The target was a DUF835 domain-containing protein from Halobacteriales, possibly a single domain of it: MSSNRDTTGVRELRLDPGAQALLSLDTMQSPFRELPPSAYANLLVVSSTAPDDVASVLDDAGADLSRVGQIPITGSEVDYDGPMLTSAPVVPDDLTGLSMRLSRVVNSLGAGRGWLVFDNLNVFLLYAREDRVLRFFDHVATLARNHEIYGVYTLVRDAIDDQTYERLRRSFDVEVDRR

The starting design was a 76-residue minibinder: DKKKKKILKKQLEKLWKEFIRMFRFLRKLRKKAEEDDDDDDDDEKKKIKIVMIILEFIIMKIYQEIIKIIRKIEKQ

Co-folded model of the target and the binder:
């Protein structure tokens, strides 16, 4: 009996195509190091981290940056001129705009091989109402699942109360605790 | 060098605790503001919104500093 959605005993992140994983990390870990090497070939990153820093981490991990895209989450202008593909930024409370961007991009990631990584969910809880954030991530997880895109969603768990975590986890298929 | 890394890890731990504390405080403030949605004191609601914006900015600055320190530790 094999279970690819089992959260117990998993050290390496192994997911079925279309699985959506909620990954609890502390600040000493990069979510990109948890990914299998195949993820780097078709990767979309949604992150408030500056594109130069995202590119640096992925380059250090051996990724071909020309196969990586980022949707920057910021209210500031983004000044990046490297090989990674970057969209115009989305402010963190513009969940509708982000949803529209994701709907357009997920088709190009490739079923069974595309990876979507959100790093981290806390930035959205910081700027938007909880109920909107919960509905948004339920929508995103459903969208990615339906396109057979692997989803990884990182969370600073210690900043989140148990009630919010229980509500949030319902949208995902796998829980991984790497604290 | 070992001493520099140790100092950076202490700074990281301090910033991490501040991030969690302030993040939890802002979430409590926001939930409280949502409970008083029939309150029509426009000046008080504007002040609360301004405070939340300032807190969001400070929390995000702390998070960005945390990221910078992690990068410094990795390059050691």
């Amino acid at each position: 009996m094999s279970s690819n959605r089992d959260t117990t005993g998993v050290r390496e992140l192994r997911l079925d195509p279309g699985a959506q994983a909620l990954l609890s990390l502390d600040t000493m870990q990069s979510p990109f190091r948890e990914l299998p090497p195949s993820a780097y070939a078709n990767l979309l990153v949604v992150s408030s981290t500056a594109p130069d820093d995202v590119a640096s981490v992925l380059d250090d991990a051996g990724a071909d940056l020309s196969r990586v895209g980022q949707i920057p989450i910021t209210g500031s202008e983004v000044d990046y001129d490297g090989p990674m593909l970057t969209s115009a930024p989305v402010v963190p409370d513009d969940l509708t705009g982000l949803s529209m961007r994701l709907s357009r991009v997920v088709n190009s990631l490739g079923a069974g091989r595309g990876w979507l990584v959100f790093d981290n969910l806390n930035v959205f809880l910081l700027y938007a109402r909880e109920d909107r954030v919960l509905r948004f991530f339920d929508h995103v997880a459903t969208l990615a699942r339906n396109h057979e895109i692997y989803g990884v969603y990182t969370l600073v768990r210690d900043a989140i109360d148990d009630q919010t975590y229980e509500r949030l986890r319902r949208s995902f298929d796998v829980e991984v605790d790497r604290r | 060098d070992k001493k520099k890394k140790k100092i950076l890890k202490k700074q990281l731990e301090k910033l991490w605790k501040e991030f969690i504390r302030m993040f939890r405080f802002l979430r409590k403030l926001r939930k409280k503001a949502e409970e008083d949605d029939d309150d029509d004191d426009d000046d008080e609601k504007k002040k609360i919104k301004i405070v939340m914006i300032i807190l969001e900015f400070i929390i995000m600055k702390i998070y960005q500093e945390i990221i910078k320190i992690i990068r410094k530790i990795e390059k050691q």

The binder laid two helices across a site of target helices and loops. Nonpolar side chains there included M28, L125, L126, V156 and A159, with charged ones such as R129, E130 and D161 nearby. Every structure and effect described here came from computational prediction, and none was measured.

## F23->L

F23->L was predicted to be harmful, and the starting design remained the incumbent. On the binder's first helix, F23 had nestled against target N122, L125, L126, A159 and I160. With leucine, the binder could not be placed reliably, suggesting that a smaller aliphatic group filled this space poorly.

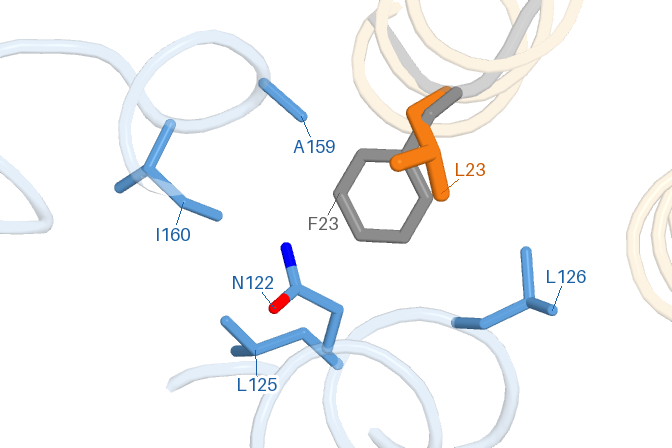
F23->L, overlaid on the earlier pose near target N122, L125, L126, A159 and I160, with the old side chain gray, the new one orange and target residues blue. Only one of the repeated predictions is pictured each time, with dashes for its possible hydrogen bonds; a bond that most other predictions lack is treated as absent in the text.

## R27->M

Predicted affinity increased with R27->M, which became the incumbent. The first-helix arginine had formed a salt bridge with target E130 and a hydrogen bond to T164, whereas methionine only grazed L125. Binder R24, meanwhile, gained a hydrogen bond to the target's I160 backbone, though it also approached the like-charged R157. That new bond may have contributed, but the contacts did not clearly explain the gain.

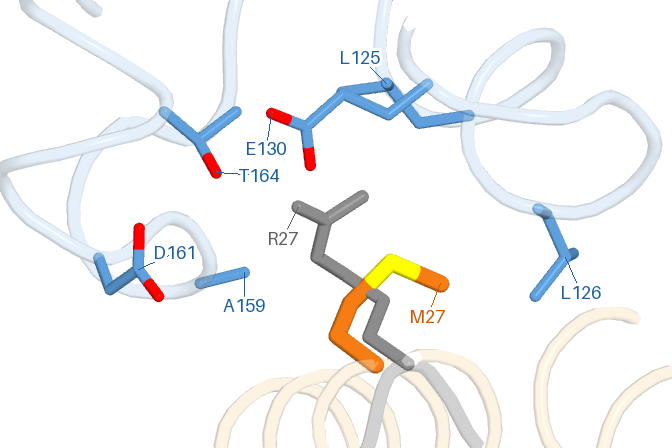
R27->M beside target L125, L126, E130, D161 and T164.

## R30->K

R30->K brought a predicted gain and was carried forward. Arginine, further along the first helix, had hydrogen-bonded to the backbone of target L125 and L126. Lysine kept those bonds and reached the A128 backbone too. Binder M27 settled against L125, while binder E34 lost its salt bridge to R129. Lysine's compact charged tip probably suited the carbonyls exposed where this target helix ended.

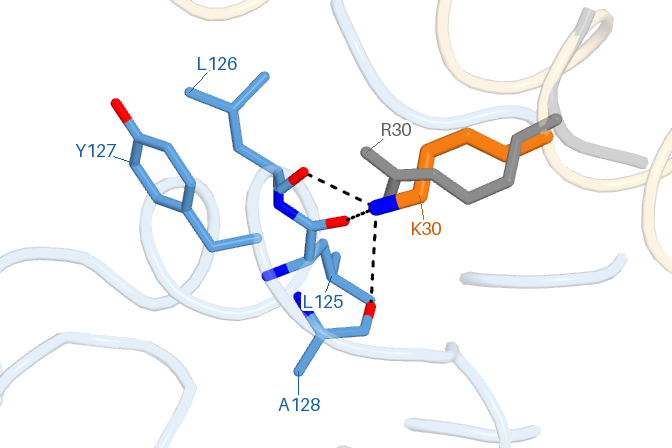
R30->K with target L125, L126, Y127 and A128.

## Y63->F

Y63->F underperformed in silico and was dropped. On the second helix, tyrosine had touched target M28 and hydrogen-bonded to N120. Phenylalanine, lacking the hydroxyl, merely brushed N120. The trimmed ring apparently gave up both interactions with nothing to replace them.

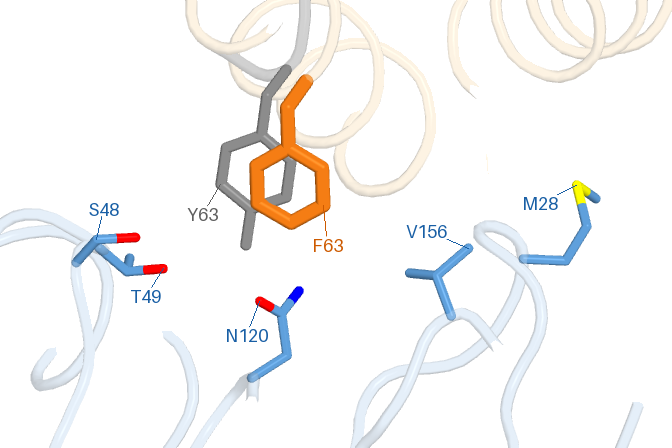
Y63->F among target M28, S48, T49, N120 and V156.

## E34->I

E34->I was predicted to be harmless but no improvement, so glutamate stayed. This first-helix residue had rested against target R129, which isoleucine hardly reached; elsewhere, binder R71 gained contact with V57. The contact with R129 seemed to contribute little.

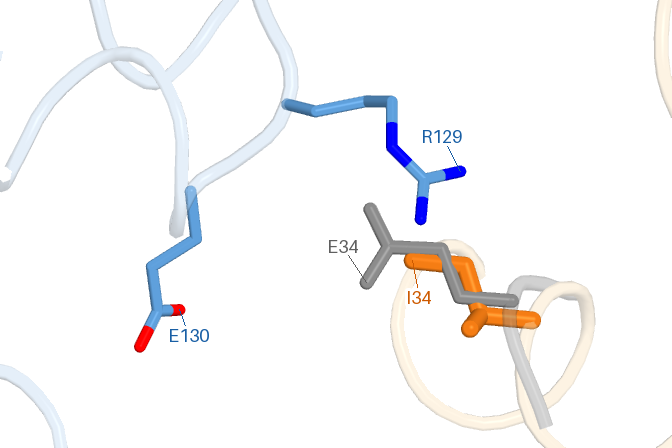
E34->I near target R129 and E130.

## L26->I + Y63->Q + I70->Y

The mutant L26->I + Y63->Q + I70->Y gave a predicted loss, and all three mutations were discarded. Binder position 26 still leaned on target L126, although binder M60 lost its contact there. Glutamine at 63 gave up the M28 contact and the N120 hydrogen bond, only skimming S48 and N120. Tyrosine at 70, on the second helix, kept isoleucine's contact with M28 and added hydrogen bonds to the M28 and Q29 backbone. Losing the ring at 63 was a plausible cause, but the effects could not be separated.

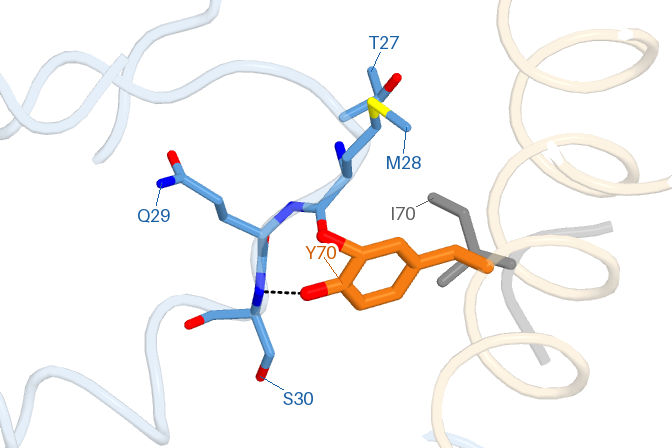
I70->Y beside target T27, M28, Q29 and S30.

## F23->A

With F23->A, predicted affinity decreased sharply, and the incumbent stood. The binder's phenylalanine had been pressing on target N122, L126 and A159; alanine left the complex without a dependable pose. Leucine had hurt and alanine hurt more, consistent with an anchor that needed a large hydrophobic side chain.

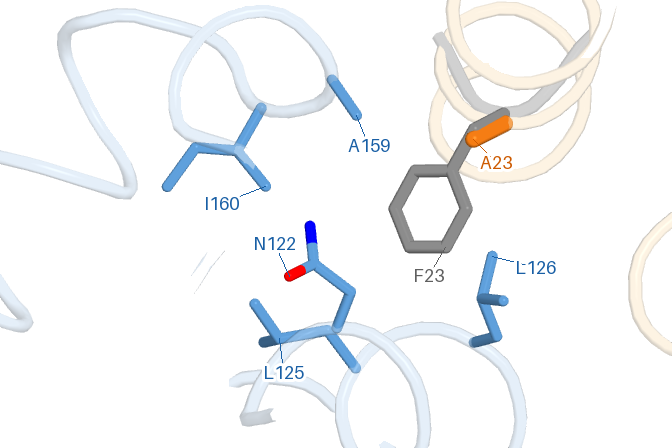
F23->A with target N122, L125, L126, A159 and I160.

## I20->Q + L26->F + I66->V

I20->Q + L26->F + I66->V was expected to hurt and was not kept. On the first helix, I20 had lain against target D158 and A159, but glutamine only grazed these and D26. Phenylalanine at 26 maintained contact with L126, while the shorter valine at 66, on the second helix, fell away from M28. Binder K30 gained contact with R129 but lost its bond to the L126 backbone. Looser packing may have been responsible, though no single mutation could be blamed.

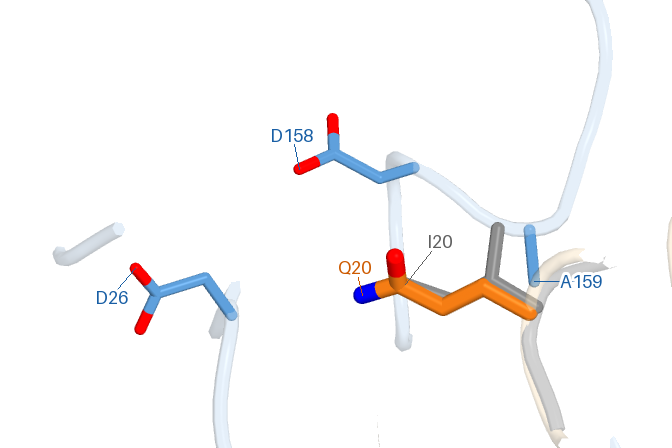
I20->Q near target D26, D158 and A159.

## I70->M

I70->M left predicted affinity essentially unchanged, and isoleucine was retained. Methionine exchanged the contact with target M28 for a faint touch on Q29, suggesting that this position's hydrophobic packing was dispensable.

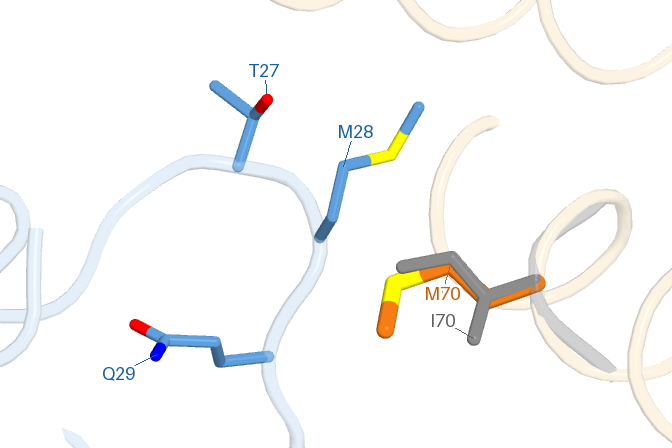
I70->M alongside target T27, M28 and Q29.

## Y63->W

Y63->W outperformed the incumbent in silico by a wide margin and replaced it. Tryptophan gave up tyrosine's M28 contact and N120 hydrogen bond, instead lying against target N120 and V156. Binder I20 also reached V156, R71 pressed on S56, and E34 regained its salt bridge with R129. The hydrogen bond was therefore not essential. Given the predicted losses with phenylalanine and the glutamine-containing mutant, the broader ring probably filled this space better.

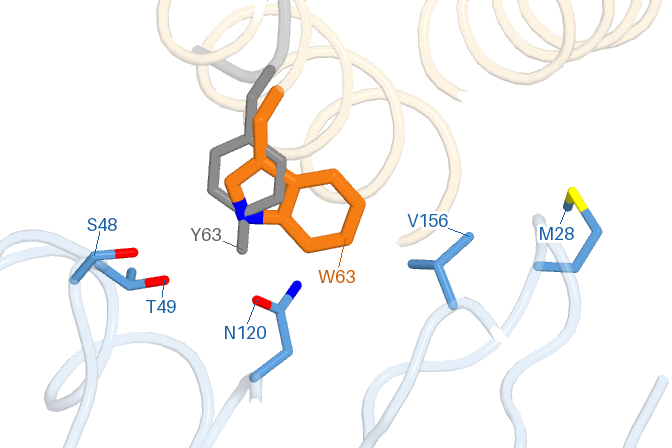
Y63->W surrounded by target M28, S48, T49, N120 and V156.

## E13->H

The effect of E13->H was predicted to be neutral, and it was not adopted. Neither side chain at this first-helix position made lasting contact with the target, which probably explained the indifference.

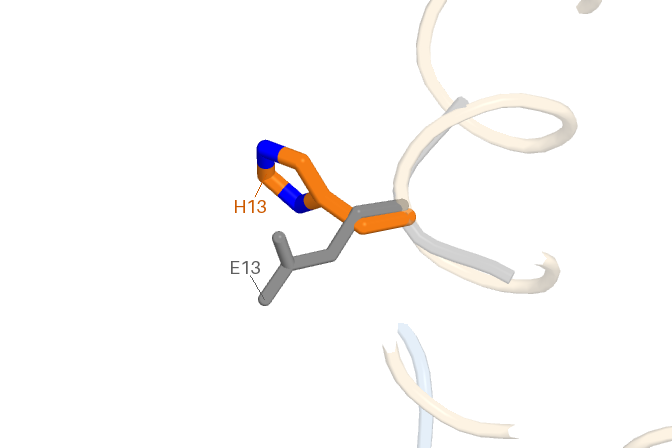
E13->H, with no target residue close enough to draw.

## F19->N

F19->N caused a large predicted loss and was rejected. On the first helix, F19 had covered target V156, and with asparagine no trustworthy binding arrangement emerged. A small polar amide was presumably a poor substitute for a ring against this nonpolar surface.

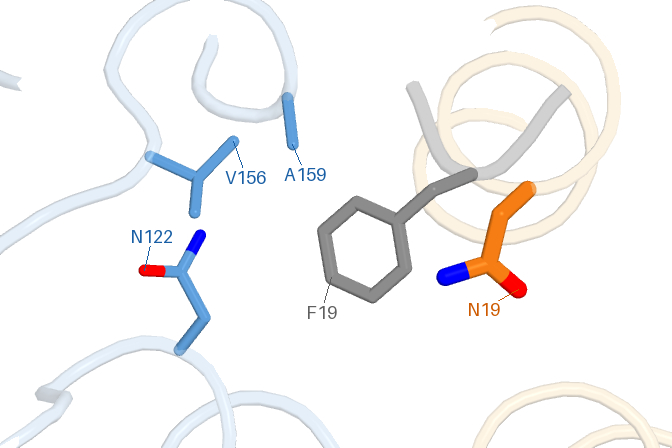
F19->N near target N122, V156 and A159.

## I67->N

Predicted affinity decreased with I67->N, leaving the incumbent in place. Both side chains made only glancing contact with target T49, so the contacts did not explain the result. Asparagine's weaker helix propensity might have unsettled the binder's second helix.

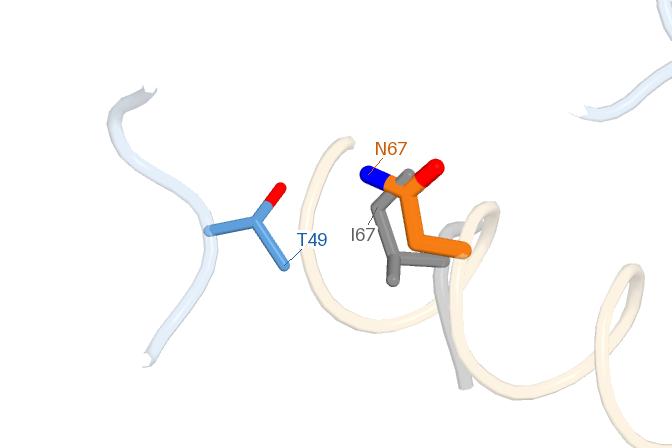
I67->N beside target T49.

## F19->Y + E56->Q + I70->K

F19->Y + E56->Q + I70->K was predicted to be helpful, and all three mutations entered the incumbent. Tyrosine preserved the ring against target V156. On the second helix, Q56 kept glutamate's contacts with L126 and Y127 and added a hydrogen bond to the L126 backbone. Where I70 had only brushed T27 and Q29, lysine bonded to their backbone and lay along M28. Binder K30 recovered bonds to the L125 and A128 backbone, while E34 lost its salt bridge and W63 its N120 contact. Supplying donors to exposed carbonyls may have helped, but no mutation could be credited alone.

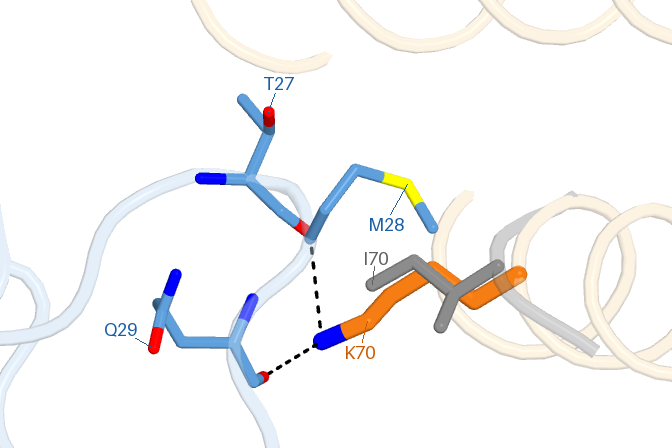
I70->K with target T27, M28 and Q29.

## L12->V

L12->V performed about as well as the incumbent in silico, so leucine stayed. This first-helix residue had touched target T27 and M28, and valine kept only M28. Binder K9 gained contact with M28 and W16 with L25, while R71 lost its hydrogen bond to S56. These shifts may have cancelled out.

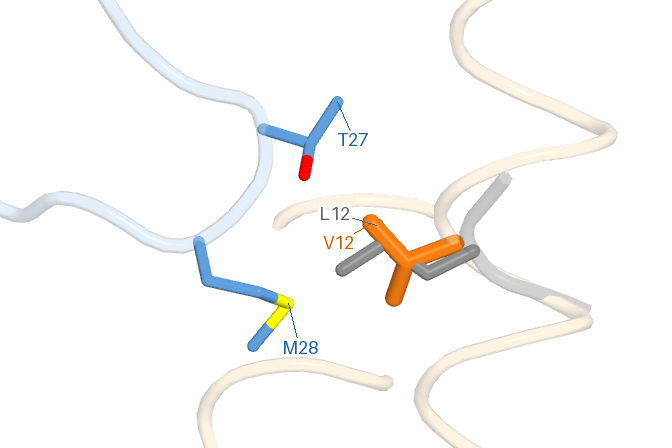
L12->V next to target T27 and M28.

## What the predictions favored

The best design carried F19->Y + R27->M + R30->K + E56->Q + Y63->W + I70->K, a large predicted gain over the start, with a confidently modelled interface: DKKKKKILKKQLEKLWKEYIRMFRFLMKLKKKAEEDDDDDDDDEKKKIKIVMIILQFIIMKIWQEIIKIKRKIEKQ

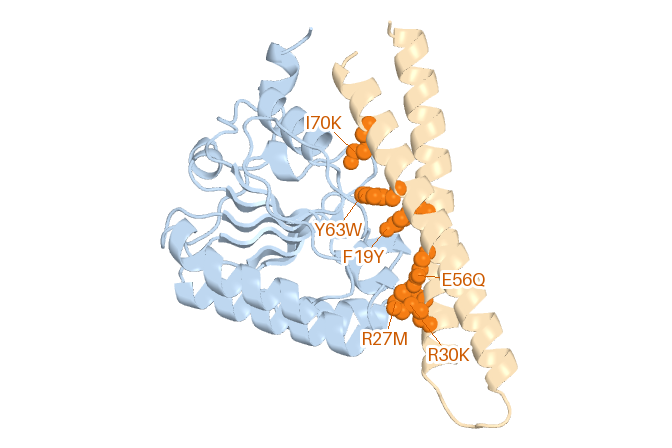
The final complex, with the target pale blue, the binder pale orange and side chains differing from the start as orange spheres.

Above all, the predictions favored aromatic bulk on the binder: phenylalanine at 23 against target L125, L126, A159 and I160, with phenylalanine or tyrosine at 19 and tryptophan at 63 against V156. Binder W16, I20, L26, I59 and M60 supplied further nonpolar packing, though none was varied alone.

Around this core, they favored hydrogen-bond donors facing the target's backbone: lysine at binder position 30 and, on the evidence of a combined mutant, glutamine at 56 and lysine at 70. Methionine was preferred to a salt-bridging arginine at 27, while positions 12, 13 and 34 tolerated the substitutions tried. The changes to avoid were smaller side chains at 23 or 63 and asparagine at 19 or 67.